The target was the divalent cation tolerance protein CutA1 from Maritimibacter.

Target sequence: MVDAVELHITYPDAETAQAAAAALVDARLIACGQVSAVTSVYRWNDEIERESEWLLTGKTLASALPVVADKVRETHPYDVPQITALPIVWGAQDYLDWITDNVDA

Starting nanobody, numbered sequentially along the chain: EVQLVESGGGVVQPGGSLRLSCAASGSISDFNAQAWYRQAPGKQRELVALIKSESSPGSADSVKGRFTISRVNAKDTVYLQMNSLRPEDTALYYCYMMDRNKRNPDAYWGQGTLVTVSS

Predicted structure:
């Protein structure tokens, strides 16, 4: 049974996203953090808004998510940050093993 | 437009204390998040302390118990009280504020103030 998940968290700038990735890896809450620039399109006060944001994509374990979510909420500049996870339905076994070896669940 | 200016950095001996301040050009009661980050040469910028409400300030594990963030809304100023300083606290310290009350939330960074813990 694959326990690995892909974690998604959005940040307002590259510096906060990169700081979060480093902190989560150092705490062994994620095995890997990838940071990419994204454009967010959403409705706000009946208008469509377009913002540049930075997406942190983390590789971690489903069992670690409660601890990860608590840590992210404590350290995130947004009041209600996007913190979502997608199941990894398949991965190369050596990569999945690497995730397990680098996360303290 | 908001501009942030840090002050209070300097040279201090291990075990000493410093108080950093950050002055904003607007009222800080409009900001939902205020924080201090630091960056030592060759290292990743890291969160030091964050305040999102006056009743719930937090500090990073590496400085927990030694550094305290606070703010004064009427002065547009956020502070970092640093006690029991260690050589590994040597870094450029950046003020960070984010306005969550605007339609387009803006993040603001200061220029940084240098803290050197001598050894």

Nothing was measured at the bench; all structures and outcomes here are computed predictions.

## Round 1: N32S and L50V

N32S in CDR1 and L50V in CDR2 lowered predicted affinity, and the starting design remained the incumbent. Binder Asn32 had only grazed target Asp79, and serine made no lasting contact. Val50 rested on target Thr75, as leucine had. Elsewhere, binder Tyr96 lost its packing on target Pro77, while binder Lys64 formed a salt bridge with target Glu74 but approached the like-charged Lys71. These shifts may explain the loss, which could not be assigned to either mutation.

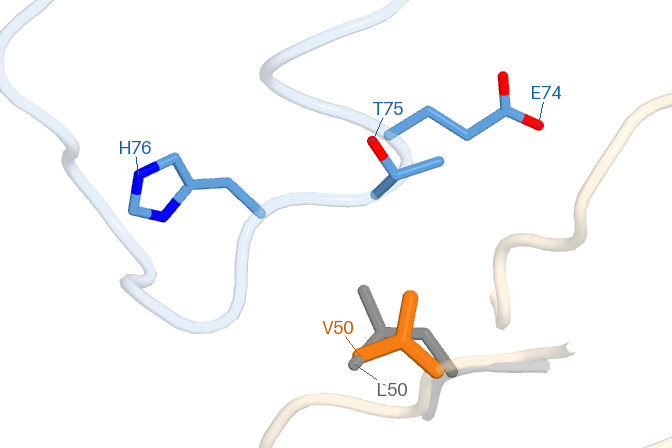
L50V beside target Glu74, Thr75 and His76, with the old side chain in gray, the new one in orange and target residues in blue. Dashes in these pictures mark polar contacts in a single prediction; the description keeps to bonds found in a majority of the models.

## Round 2: R103G and P105A

The CDR3 mutations R103G and P105A gave a predicted gain and were carried forward. Binder Arg103 had lain against target Trp44, and Pro105 had hardly reached target Glu51. Afterwards, the backbones of Gly103 and Ala105 hydrogen-bonded to target Tyr42 and Glu51, respectively. Binder Arg100 also formed salt bridges with target Glu51 and Glu53, and Ala107 settled against target Asp13, although binder Gln44 left target Gln18.

Removing a bulky side chain and a rigid proline plausibly let the loop fit against this acidic strand. The mutations' separate contributions were not resolved.

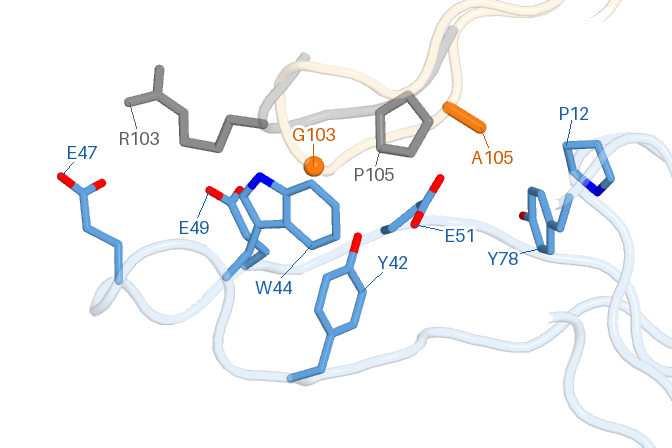
R103G and P105A, with target residues including Tyr42, Trp44 and Glu51.

## Round 3: K52M and Y96L

Predicted affinity was far lower than the incumbent's with K52M in CDR2 and Y96L in CDR3. Binder Lys52 had hydrogen-bonded to the backbone of target Arg73, His76 and Tyr78 and leaned on Pro77. Binder Tyr96 had hydrogen-bonded to target Asp13 and packed against Thr16. The variant could not be placed reliably, so its contacts were unknown. Neither new side chain can donate a hydrogen bond, a likely reason for the loss.

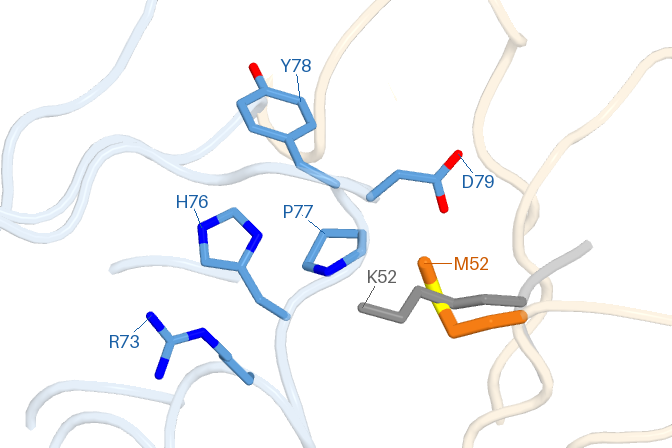
K52M laid onto the incumbent's pose, near target Arg73, His76, Pro77 and Tyr78.

## Round 4: Y96R and N104V

Y96R and N104V, both in CDR3, brought a large predicted loss. In the incumbent, Tyr96 had engaged target Asp13 and Thr16, while Asn104 had hydrogen-bonded to target Tyr42 and rested on Glu51. No trustworthy pose emerged for the variant. Arginine could in principle pair with an aspartate but may be a poor substitute for a flat ring, and valine lacks asparagine's polar amide.

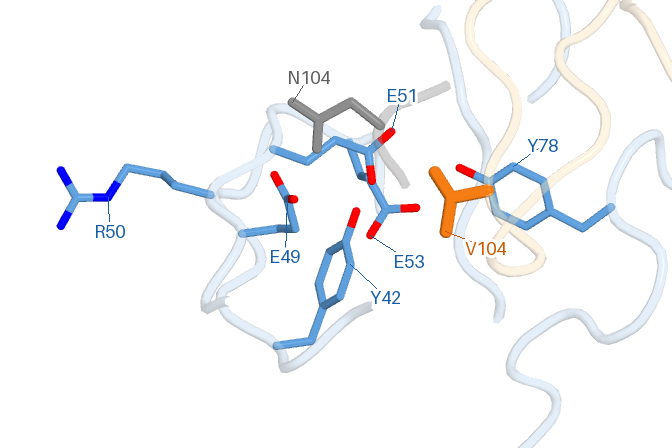
N104V superimposed on the incumbent's pose, near target Tyr42, Glu49, Arg50 and Glu51.

## Round 5: G58F

G58F in CDR2 raised predicted affinity, and this variant became the incumbent. Binder Gly58 had made no steady contact, whereas phenylalanine lay against Glu74 and Thr75 on a target helix. The ring probably helped by covering surface that glycine could not reach. Binder Ala105 also gained packing on target Tyr78, and framework Trp109 a hydrogen bond to target Asp13. The salt bridge between binder Asp61 and target Lys71 disappeared, suggesting that it was dispensable.

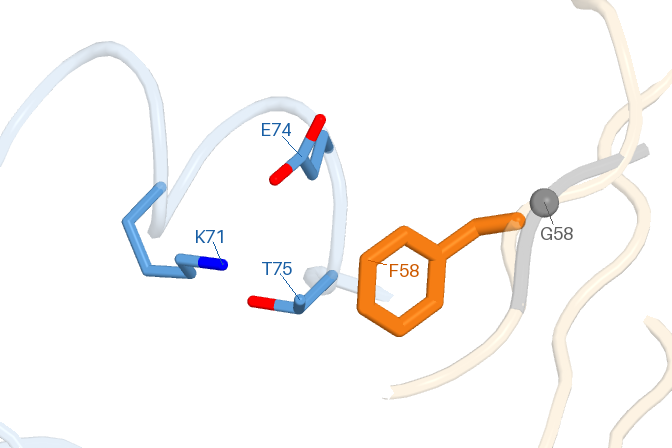
G58F beside target Lys71, Glu74 and Thr75.

## Round 6: L50D and Y96H

Combining L50D in CDR2 with Y96H in CDR3 left predicted affinity far lower. Binder Leu50 had covered target Thr75, and Tyr96 had bonded to target Asp13 while packing against Thr16 and Pro77. The variant's position on the target was uncertain. Burying aspartate's charge where leucine sat is likely to be costly, and histidine may be too short to replace tyrosine's hydroxyl bond.

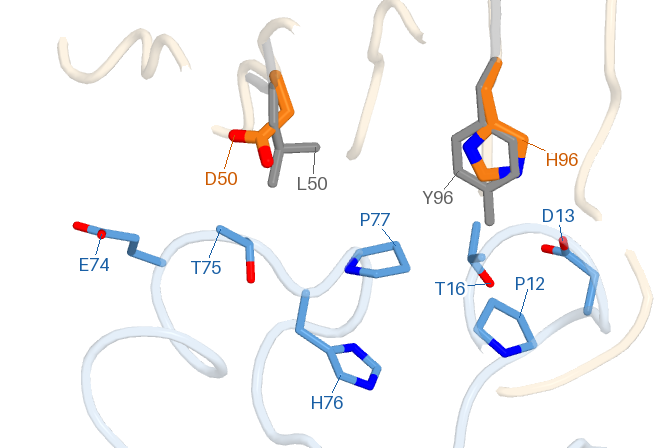
L50D and Y96H laid onto the incumbent's pose, with target Asp13, Thr16, Thr75 and Pro77.

## Round 7: F58Y and N104T

F58Y in CDR2 and N104T in CDR3 left predicted affinity about level, so the incumbent stayed. Binder Tyr58 covered target Glu74 and Thr75 just as phenylalanine had. Thr104 kept the packing on target Glu51 but gave up asparagine's hydrogen bonds to target Tyr42 and the Arg50 backbone. Those bonds apparently added little, perhaps because water could replace them.

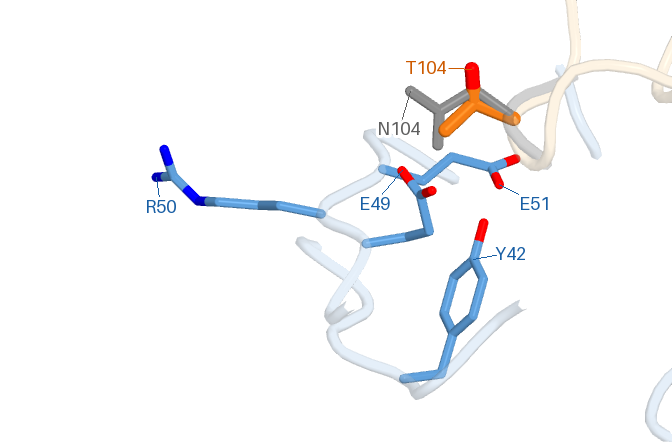
N104T beside target Tyr42, Glu49, Arg50 and Glu51.

## Round 8: K102N

K102N in CDR3 made no appreciable difference to predicted affinity and was not kept. Lysine and asparagine alike only brushed target Trp44 and Glu49, consistent with a peripheral position. Binder Asn104 gained a hydrogen bond to target Glu49, and Ala105 reached target Pro12, with no evident benefit.

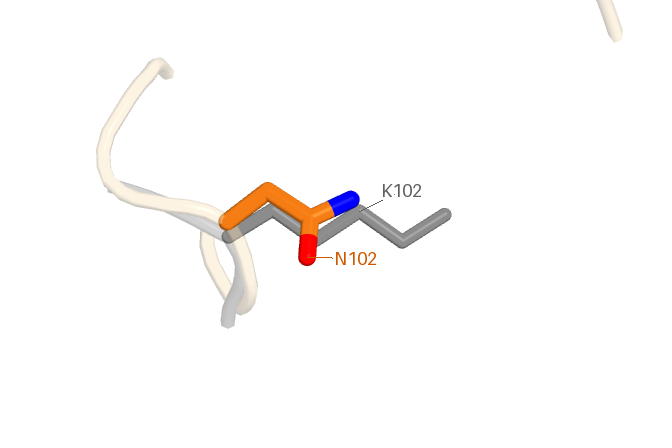
K102N, with no target residue close enough to be drawn.

## Round 9: N104K

With N104K in CDR3, predicted affinity was essentially unchanged, and the incumbent stood. Like threonine, lysine packed against target Glu51 without asparagine's hydrogen bonds, and it formed no salt bridge despite the acidic surroundings. Binder Asn32 picked up a hydrogen bond to target Asp79, and Ala105 again met target Pro12. This single mutation supported the view that the amide at 104 was expendable.

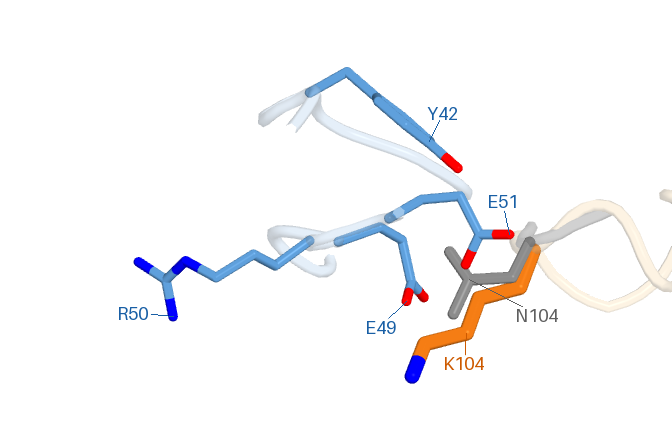
N104K near target Tyr42, Glu49, Arg50 and Glu51.

## Round 10: F58Y and Y96N

Pairing F58Y in CDR2 with Y96N in CDR3 produced a large predicted loss. Binder Tyr58 retained the packing on target Glu74 and Thr75. Asn96, however, lost tyrosine's contacts with target Asp13 and Pro77 and scarcely reached Thr16. Target Glu51 also lost its salt bridge to binder Arg100 and lay near the like charge of binder Asp106. Since F58Y had been tolerated in round 7, the smaller side chain at 96 was the likelier cause, although it was not tested alone.

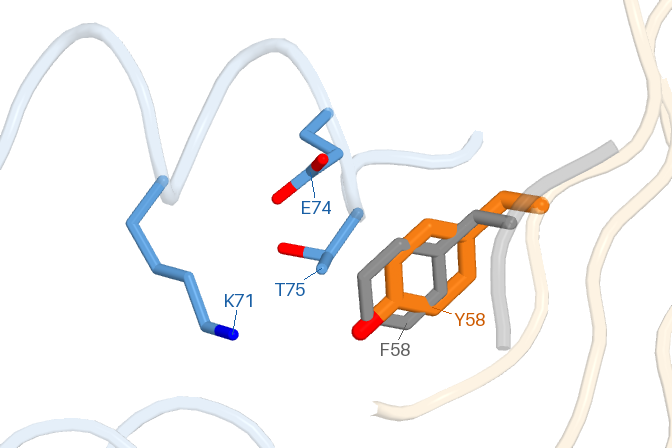
F58Y beside target Lys71, Glu74 and Thr75.

## Round 11: N104R

N104R in CDR3 yielded neither a clear predicted gain nor a loss, and was not adopted. Arginine traded asparagine's contacts with target Tyr42, Arg50 and Glu51 for a salt bridge to Glu49, while binder Ala105 packed against target Pro12. The new charge pair may only have repaid the lost contacts and the cost of shedding water.

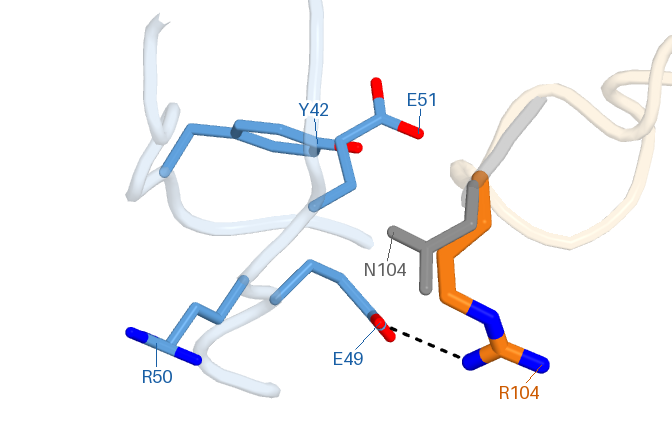
N104R with target Tyr42, Glu49, Arg50 and Glu51.

## Round 12: N101R

After N101R in CDR3, predicted affinity held steady and the incumbent remained. Both the old and new side chains made only glancing contact with target Trp44. The added positive charge found no acidic partner, which probably explains the lack of effect.

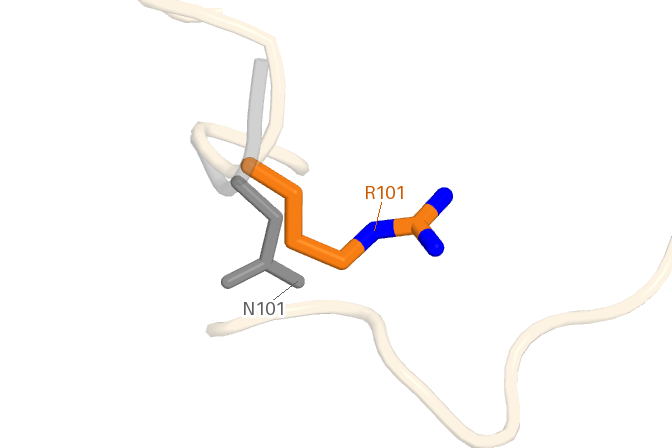
N101R, with no target residue near enough to appear.

## Round 13: K52W and G103V

K52W in CDR2 and G103V in CDR3 sharply lowered predicted affinity. Binder Lys52 had bonded to the backbone of target Arg73, His76 and Tyr78, and the Gly103 backbone to target Tyr42. The new complex was too uncertain for its contacts to be read. Tryptophan's bulky ring cannot reproduce the bonding of lysine's ammonium group, and branched valine may restrict a loop shape that glycine allows. Either could have contributed.

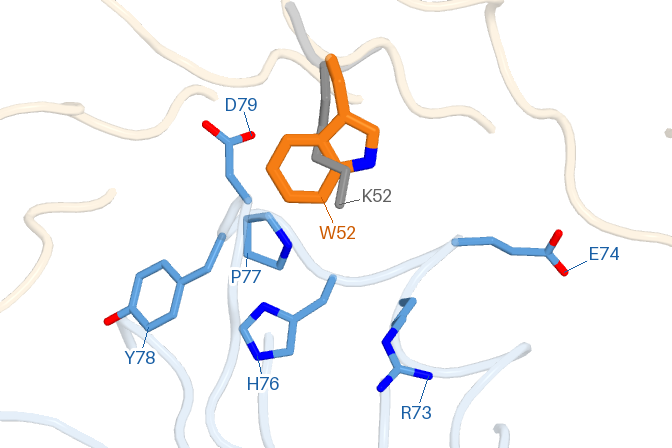
K52W overlaid on the incumbent's pose, among target residues including Arg73, His76, Pro77 and Tyr78.

## Round 14: M98D and G103R

The CDR3 pair M98D and G103R resulted in a predicted loss. Binder Met98 had nestled against target Pro12, Pro77 and Tyr78, whereas aspartate kept only Pro77. The restored Arg103 packed against target Tyr42 and Trp44 and bonded to the Val80 backbone, replacing glycine's bond to Tyr42.

Binder Gln44 and Arg45 gained packing on target Gln18 and Glu15, respectively, and Lys102 paired with target Glu51. However, binder Arg100 lost its salt bridges and Lys52 its packing on target Pro77. A charge on a largely nonpolar patch, a rearranged loop, or both may have outweighed the new contacts.

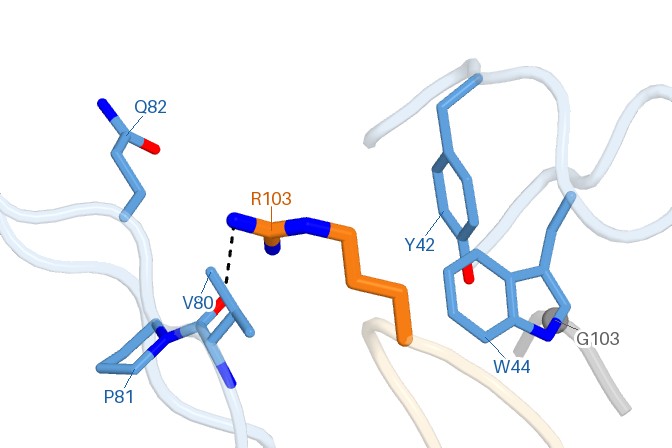
G103R with the old binder laid onto the new pose, near target Tyr42, Trp44 and Val80.

## Round 15: K52M and R100K

Predicted affinity fell far below the incumbent's with K52M in CDR2 and R100K in CDR3. No dependable pose was obtained. Methionine could not supply the hydrogen bonds from binder Lys52 to the target backbone. Lys100 preserved the charge but may not have matched arginine's ability to span target Glu51 and Glu53 while lying against Tyr78. Every variant lacking Lys52 had suffered a large predicted loss, though each carried another mutation.

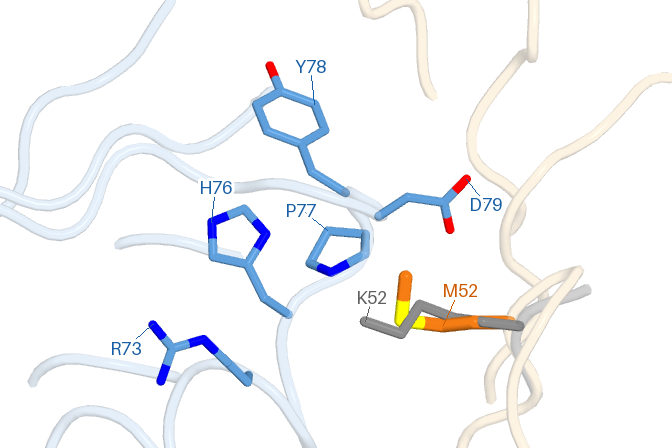
K52M placed on the incumbent's pose, beside target Arg73, His76, Pro77, Tyr78 and Asp79.

## Round 16: L50F and F58Y

The CDR2 mutations L50F and F58Y gave lower predicted affinity and were discarded. Binder Phe50 reached beyond leucine's partner, target Thr75, to His76 and Pro77. Tyr58 kept its packing and added a hydrogen bond to target Lys71, but binder Lys52 lost its packing on target Pro77. Given the earlier tolerance of F58Y, one possible explanation is that the larger residue at 50 crowded Lys52.

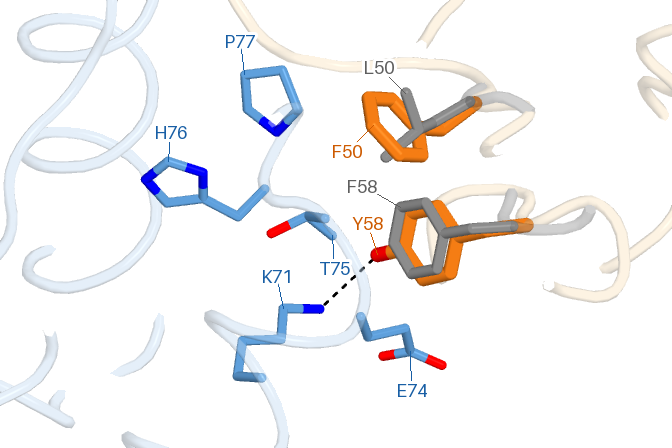
L50F and F58Y near target Lys71, Glu74, Thr75, His76 and Pro77.

## Final design and target preferences

The best design was the incumbent from round 5, carrying G58F, R103G and P105A. Its predicted affinity was far higher than the starting design's, and its interface was modelled with confidence.

Final sequence: EVQLVESGGGVVQPGGSLRLSCAASGSISDFNAQAWYRQAPGKQRELVALIKSESSPFSADSVKGRFTISRVNAKDTVYLQMNSLRPEDTALYYCYMMDRNKGNADAYWGQGTLVTVSS

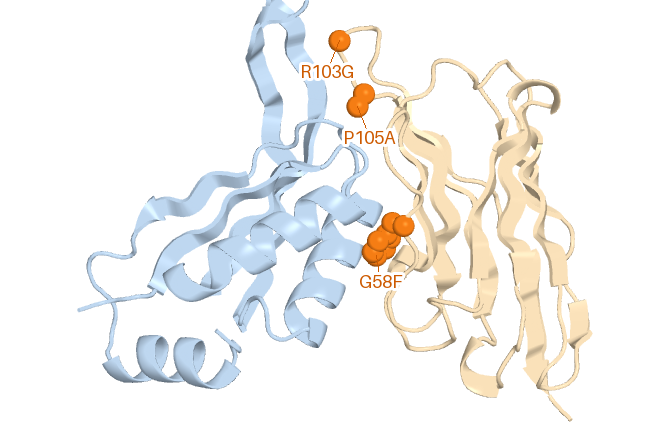
The final complex, with the target in pale blue, the binder in pale orange and the side chains changed by G58F, R103G and P105A as orange spheres.

The predictions favored a binder that gripped the target's His76 to Tyr78 loop and the surface around it. Binder Lys52 donated hydrogen bonds to that backbone, nonpolar Met98 covered target Pro12, Pro77 and Tyr78, and Tyr96 combined ring packing with a bond to target Asp13. The evidence for these positions came from paired mutations. Over target Thr75, the preferred arrangement was a medium-sized hydrophobic leucine at 50 and an aromatic ring at 58. Near target Tyr42, Glu51 and Glu53, it was small residues at 103 and 105 that bonded through their backbones, with Arg100 supplying positive charge.

Binder positions 101, 102 and 104 accepted polar or positive replacements without a predicted gain. The predictions argued against designs that replaced Lys52 or Tyr96, put acids at 50 or 98, or added bulk at 50 or 103, even when new contacts appeared.